The target is a RES domain-containing protein from Flavobacteriaceae.

Target sequence: MKVYRITTAKYAKELIASGAPNRWNEENQYVVYAAESRALAVLEMVAHRSAKMRKDDFKILTIHLPEAKKFMEEIPEHGLPPNWRTVKAYDQLQRLGSQWYRTKSKLALRIPSVLVDGEYNYMVNTVHPDFTEHVRLESSEDFRWDPRLL

Starting minibinder: MKLKLADSSDSFTVKRNDDGTVSVEAEFLLDEDIDLSEHAEEIAYEAVDLIRKKLRKDFGVTDDDTVIRANFRVQNASGETKKGQQVFRLKRQR

Predicted structure:
């Protein structure tokens, strides 16, 4: 399957994780986030953008993930508390993602998007034993920043 | 940024694992007082490049498909430290 990530051109040559914390992971957890579609990747970037991102060149990455169940764990939205989209649930979401990360149970985690109901993002554990064989950076293409998205 | 290995004999250790992967423990110094969290991606890219070079040059790891499991620590000029962990092949994929 193909998933998509927008990043600065400087960091578009490999899938290297900084260990920065996010909604579903704690600090020093080496994960890469990607969206199920190019449109969702754009929306996720707009929602998280900073002033520094406006002055950089961007690439959209196409990433290959394996589809077999042995590689993919899922967090279904119906298993989450009703307030999971709010900051009050942040600690609970980080616990779920951290358990997946630390146990190395599956290479990837399919998570519901906060931004678009019924759409999904993917987390990839870059230190999982299956990472180098089964995850590939397939392409890196120029991404043009549309001023209307500012 | 000028990332370099620390000057101790233990700053770069290599283990060849039973599964054919190579484990690396590395300690890096940064002569500048740069915020390590803000520059974490750049630091990780530079660390990976330095590890590749050292494995090829000093440890005879030359098979491009060799999987490297690296743990590293970076210290800046003010003494702040940050950990890094990466799994990568000896040759960068295009």
């Amino acid at each position: 399957m193909k998933v998509y990530r927008i990043t600065t051109a400087k960091y578009a040559k490999e899938l290297i994780a900084s260990g920065a914390p996010n909604r579903w992971n704690e600090e020093n957890q080496y994960v890469v986030y990607a969206a199920e579609s190019r449109a969702l990747a754009v929306l996720e970037m707009v929602a998280h953008r900073s002033a520094k991102m406006r002055k950089d060149d961007f690439k959209i990455l196409t990433i290959h993930l394996p589809e077999a169940k042995k590689f993919m764990e899922e967090i279904p939205e119906h298993g989450l508390p009703p307030n999971w989209r709010t900051v009050k649930a942040y600690d609970q979401l980080q616990r779920l993602g951290s358990q997946w990360y630390r146990t190395k149970s599956k290479l990837a985690l399919r998570i519901p998007s906060v931004l678009v109901d019924g759409e999904y993002n993917y987390m990839v554990n870059t230190v999982h034993p299956d990472f180098t064989e089964h995850v590939r950076l397939e392409s890196s293409e120029d991404f043009r920043w549309d001023p209307r998205l500012l | 940024m000028k990332l370099k290995l620390a000057d101790s004999s233990d700053s770069f250790t290599v283990k060849r694992n039973d599964d054919g992967t190579v484990s690396v423990e590395a300690e890096f110094l940064l002569d500048e007082d740069i915020d390590l969290s803000e520059h974490a991606e750049e630091i990780a890219y530079e660390a990976v490049d330095l590890i590749r070079k050292k494995l090829r040059k000093d440890f005879g790891v030359t098979d491009d498909d060799t999987v490297i499991r690296a743990n590293f620590r970076v210290q800046n000029a003010s003494g702040e430290t940050k950990k890094g962990q990466q799994v990568f092949r000896l040759k960068r994929q295009r």

All structures and binding outcomes here come from computational prediction, not from measurement.

Binder E38, in the first helix, forms a salt bridge with target K52, while binder K82, in the fourth strand, pairs with target E27 and hydrogen-bonds to N28. Do E38Y and K82F together affect binding?

They seem to: predicted binding weakens, so the starting design remains the baseline. Y38 rests against target K52, and F82 only grazes target S18. Trading charge pairs for modest aromatic contact is the likely cost, though each mutation's share is unknown.

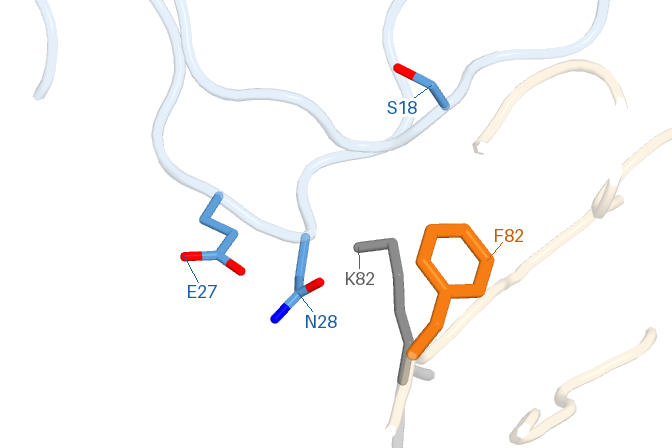
K82F near target S18, E27 and N28, with the old side chain gray, the new one orange and target residues blue. Dashes in these pictures mark polar contacts in a single prediction; the discussion ignores those that don't recur across predictions.

Binder V87, in the fourth strand, lies against target V127, and binder R94, at the end of the tail, brushes target L137. What is the expected outcome of V87N with R94Q?

Probably improved binding, and this design becomes the baseline. N87 stays against target V127 and hydrogen-bonds to the backbone of T126 and V127, while Q94 settles against target K13 and L137. Binder Q86 and Q93 gain hydrogen bonds to the backbone of target L15 and L137, respectively. Better backbone pairing may help, as may removing a positive charge near target K13.

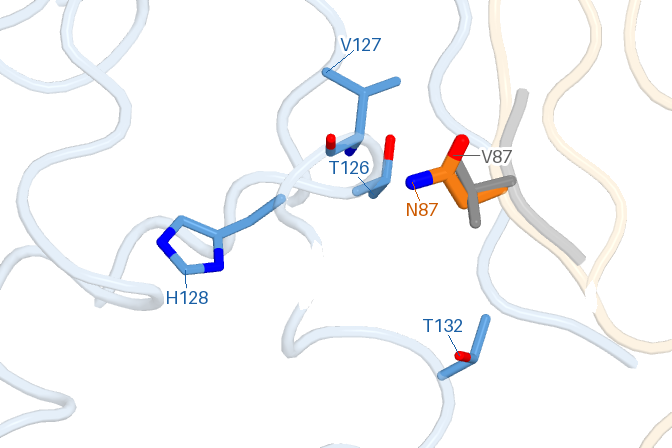
V87N beside target T126, V127, H128 and T132.

Binder E38 now only skims target K52, while binder Y45, on the same helix, lies against target Y11, E14 and I16. Do E38R and Y45E make a better or a worse binder?

A worse one, by prediction, so the baseline stands. R38 brings positive charge close to target K52, E45 makes only glancing contacts, and binder V48 leaves target I16. Both charge repulsion and the missing ring are plausible causes.

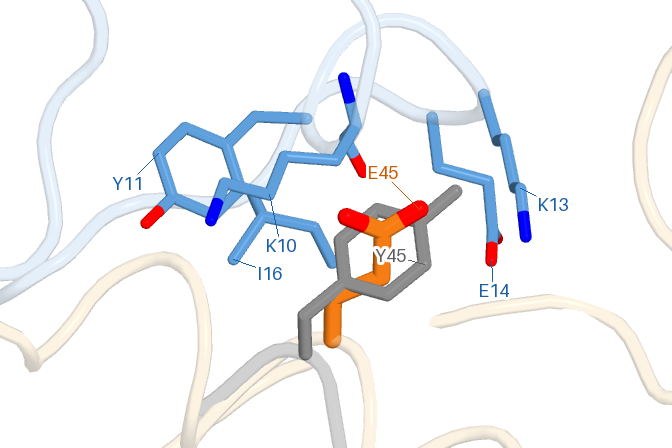
Y45E among target K10, Y11, K13, E14 and I16.

Binder R89, in the fourth strand, rests on target T132 and hydrogen-bonds to its backbone. Would an R89Y variant bind better or worse than the baseline?

Worse; modelled binding drops, and R89 stays. Tyrosine preserves both interactions, so the local contacts do not explain the result. Farther along, binder Q93 loses its hydrogen bond to target L137 and binder Q94 leaves target K13, which suggests a shifted tail.

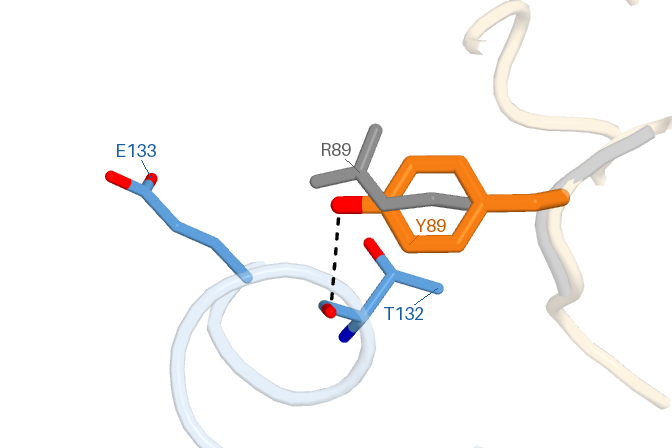
R89Y beside target T132 and E133.

On the same strand, binder G84 hardly reaches target Y30, and binder Q85 lies against target Y30 and V127. Does combining G84H with Q85V change binding?

It seems to: computed binding weakens, and neither is kept. V85 holds the same partners, while H84 merely brushes target S18 and Y30. Binder N87 gains a hydrogen bond to target T126, but binder K82 loses its salt bridge and helix residues E41 and V48 lose their packing. The extra bulk may disturb how the binder sits.

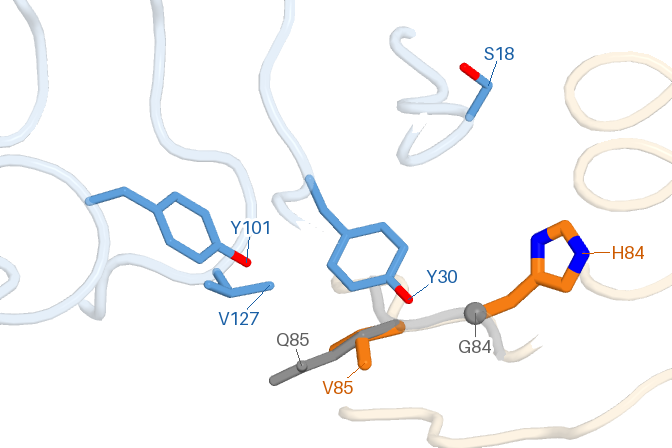
G84H and Q85V near target S18, Y30, Y101 and V127.

In the helix, binder A44 grazes target I16 and A17, and binder Y45 covers target Y11, E14 and I16. What should we expect from A44Y with Y45H?

Probably unchanged binding, so the baseline is retained. H45 keeps the tyrosine's packing partners and Y44 reaches target S18, although binder V48 and Q94 slip away from target I16 and K13. Histidine's flat ring appears able to stand in for tyrosine, at least alongside Y44.

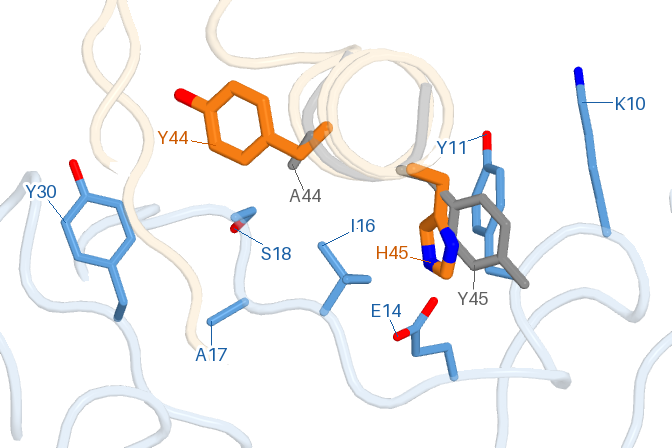
A44Y and Y45H near target Y11, E14, I16, A17 and S18.

Binder R89 leans on target T132 and hydrogen-bonds to its backbone. Does R89F yield a better or a worse binder?

A worse one in the prediction, and it is set aside. F89 still touches target T132, but its side chain cannot form the hydrogen bond, and binder Q86, Q93 and Q94 lose contacts too. Since tyrosine keeps that bond and also fares worse, the shared problem may be a rigid ring replacing a flexible, charged chain.

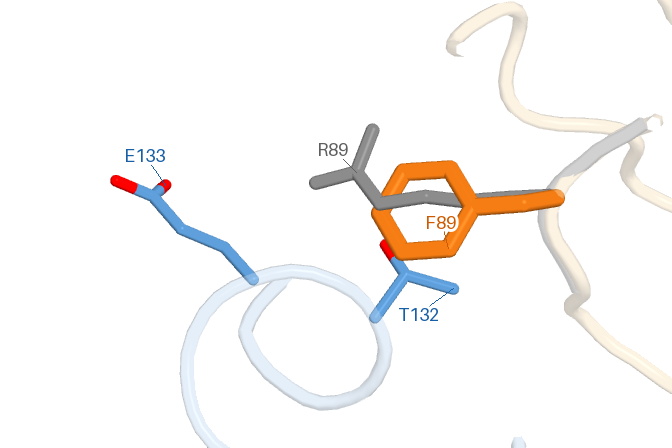
R89F beside target T132 and E133.

Binder A40, in the helix, sits against target S18, and binder Y45 against target Y11, E14 and I16. How would a variant carrying A40Y and Y45K compare with the baseline?

Predicted binding is far worse, and both are discarded. The binder cannot be placed reliably on the target, so there are no new contacts to interpret. Losing the ring at 45 or crowding position 40 could each be responsible.

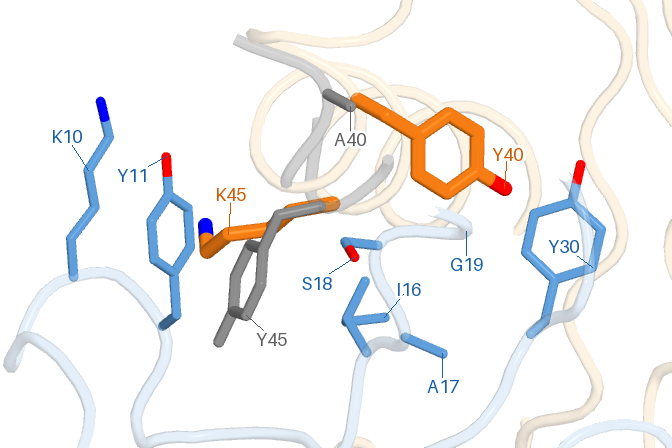
A40Y and Y45K with target K10, Y11, I16, S18 and G19.

Binder E41, in the helix, rests against target Y11. Does E41V affect binding?

It doesn't appear to in the prediction, so E41 remains. Valine keeps the contact with target Y11 and adds S18, while binder V48 and Q94 lose their packing. The negative charge at 41 seems dispensable.

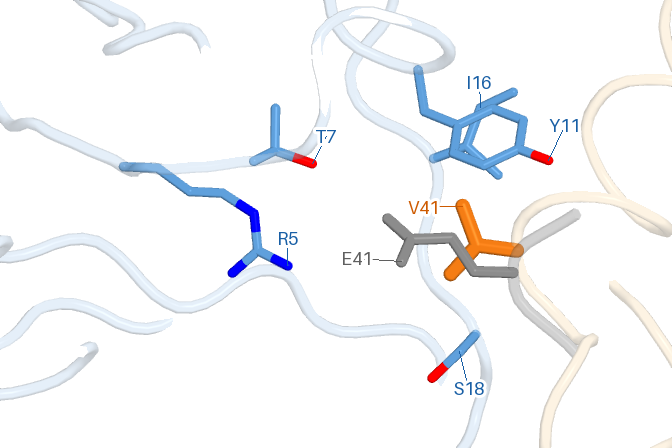
E41V near target R5, Y11, I16 and S18.

What is the expected outcome of E41K, which reverses the charge of that same binder residue against target Y11?

Probably unchanged binding, and the baseline holds. K41 lies against target Y11 and S18 but approaches the like-charged R5, and the binder's tail loses contacts with target L137. Glutamate, valine and lysine all offer carbon atoms to the tyrosine ring, which may be all this position needs.

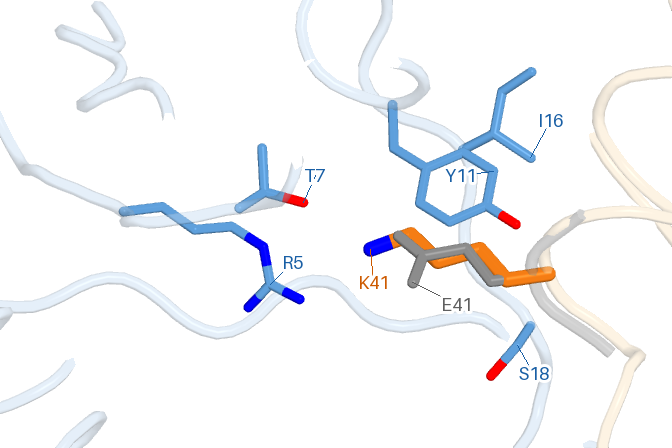
E41K near target R5, Y11, I16 and S18.

Binder Q94, the last residue, nestles against target K13 and L137. Does shortening it with Q94N make the binder better or worse?

Neither; predicted binding stays comparable, and Q94 is retained. Asparagine only just reaches either partner, which suggests that close packing by this side chain contributes little.

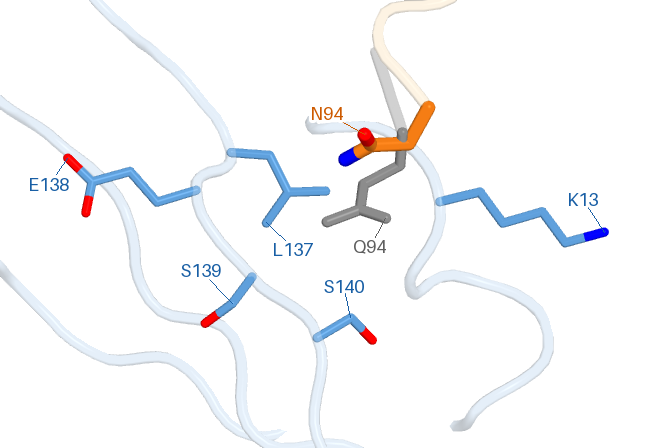
Q94N near target K13, L137 and S139.

In the helix, binder E42 forms a salt bridge with target K10 and touches Y11, while binder V48 meets target I16. Would E42Q with V48I bind better or worse than the baseline?

Modelled binding is about the same, and neither is adopted. Q42 exchanges the salt bridge for a hydrogen bond to target Y11. I48 scarcely touches target I16, which loses binder Q86 as a neighbour but gains binder E41. These and other small exchanges may roughly cancel.

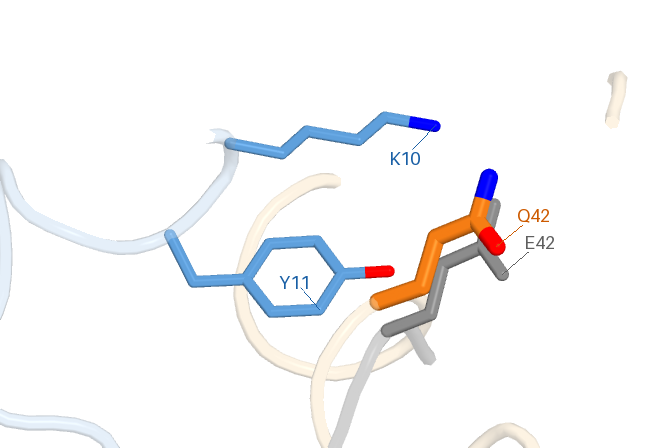
E42Q beside target K10 and Y11.

Binder A40 touches target S18, and binder E42 pairs with target K10 while resting on Y11. Do A40R and E42D together alter binding?

They seem to: predicted binding improves, giving a new baseline. R40 extends across target S18, A20 and E27 and forms a salt bridge with E27. The shorter D42 keeps the bridge to target K10 and adds a hydrogen bond to Y11. Both gain polar interactions, so either or both may account for the improvement.

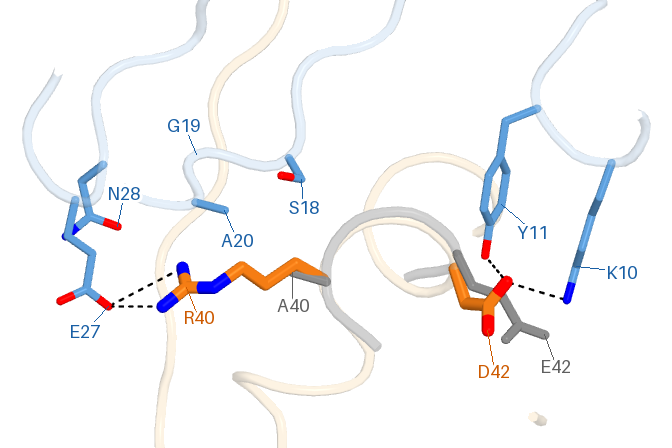
A40R and E42D with target K10, Y11, S18, A20 and E27.

Binder F88, in the fourth strand, makes only faint contact with target E14 and T132. What is F88H expected to do?

It probably leaves binding unchanged, so F88 stays. Histidine is just as peripheral, and the polarity of a ring so little involved seems to matter little.

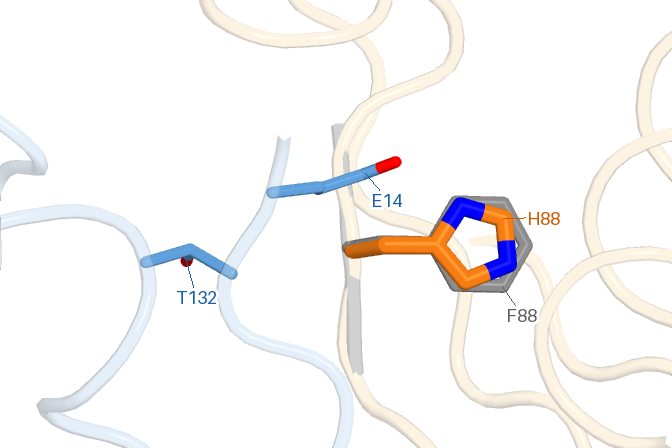
F88H near target E14 and T132.

Binder K82 forms a salt bridge with target E27. Is the binder better or worse with K82R?

Neither, by prediction, and lysine is kept. Arginine makes the same bridge, suggesting that either long, positive side chain can serve.

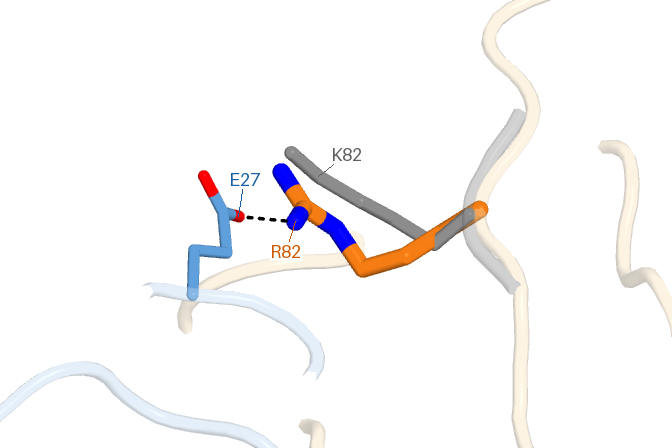
K82R beside target E27.

Binder Q86, in the fourth strand, lies against target I16 and hydrogen-bonds to the backbone of A17. Would a Q86N variant bind better or worse than the baseline?

Better; computed binding improves, and this becomes the baseline. N86 keeps both interactions, and the visible changes lie elsewhere. Binder R40 gives up packing on target S18 and E27 but meets G19 and hydrogen-bonds to N28 and the S18 backbone, while binder D42 packs less against target Y11. The shorter amide may let the helix settle more favorably against this loop.

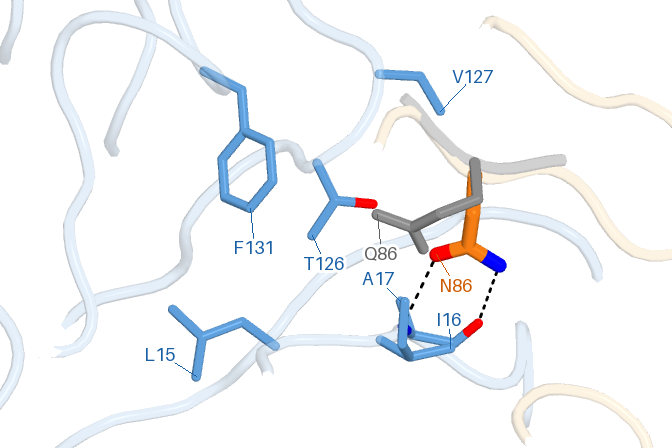
Q86N near target L15, I16, A17 and V127.

Binder D49, in the helix, sits near the like-charged target E14, and binder Q85 rests on target Y30 and V127. Do D49Q and Q85E influence binding?

They don't appear to in the prediction, and the baseline is unchanged. Q49 replaces the repulsion with a hydrogen bond to target E14, and E85 packs as glutamine did. Any benefit may be offset as binder N86 and Q93 ease away from target I16 and L137.

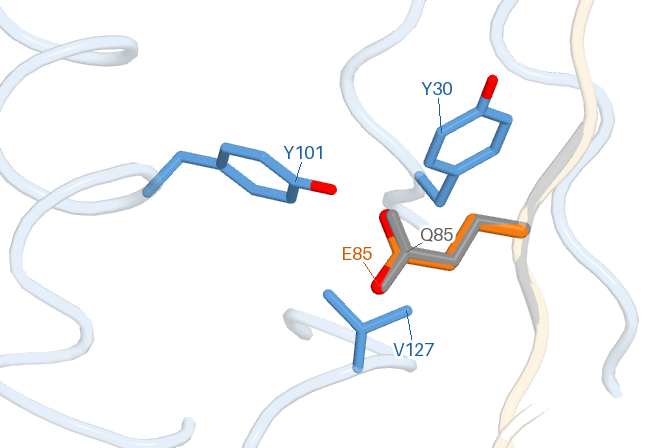
Q85E near target Y30, Y101 and V127.

Binder R40 spans the target's S18 to A20 loop, pairs with E27 and hydrogen-bonds to N28, while binder G84 is only just in reach of target Y30. What is the expected outcome of R40Q with G84I?

Probably much diminished binding, so both are dropped. Q40 keeps the hydrogen bond to target S18 and the contact with A20 but loses G19, E27 and N28. I84 now presses against target Y30. Losing arginine's charge and reach is a likely cause, although bulk at 84 may also hurt.

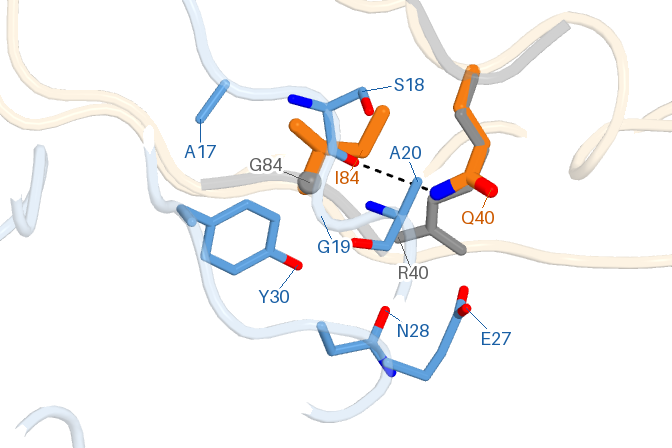
R40Q and G84I near target S18, G19, A20, E27, N28 and Y30.

The best design carries A40R, E42D, Q86N, V87N and R94Q. It is predicted to bind far better than the starting minibinder, with a confidently modelled interface.

Final sequence: MKLKLADSSDSFTVKRNDDGTVSVEAEFLLDEDIDLSEHREDIAYEAVDLIRKKLRKDFGVTDDDTVIRANFRVQNASGETKKGQNNFRLKRQQ

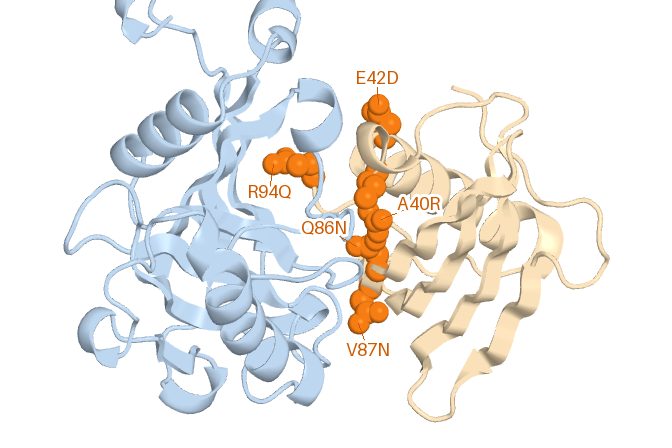
The final complex, with the target pale blue, the binder pale orange and side chains that differ from the start as orange spheres.

The predictions favor a binder that holds this target with a helix and a strand. On the helix, they favor arginine at 40 to reach target E27 and N28, a polar residue such as aspartate at 42 for target K10 and Y11, and a ring at 45 over target Y11 and I16. These preferences come from paired mutations, so individual credit is uncertain. Binder R52 supplies a further salt bridge to target E14, though it is never varied.

Along the strand, they favor a positive charge at 82 for target E27, asparagines at 86 and 87 to hydrogen-bond to the backbone of target A17 and V127, and arginine at 89 against target T132. The gain from N86 is shown in isolation, whereas N87 shares its credit with Q94, in the tail beside target K13 and L137. Binder positions 41 and 88 tolerate the replacements tried, and either amide serves at 94.

The predictions most clearly argue against tyrosine or phenylalanine at binder position 89. With less certainty, because other mutations accompany them, they also disfavor charged residues at 45, bulk at 84, replacing E38 with tyrosine or arginine, and giving up the positive charge at 40 or 82.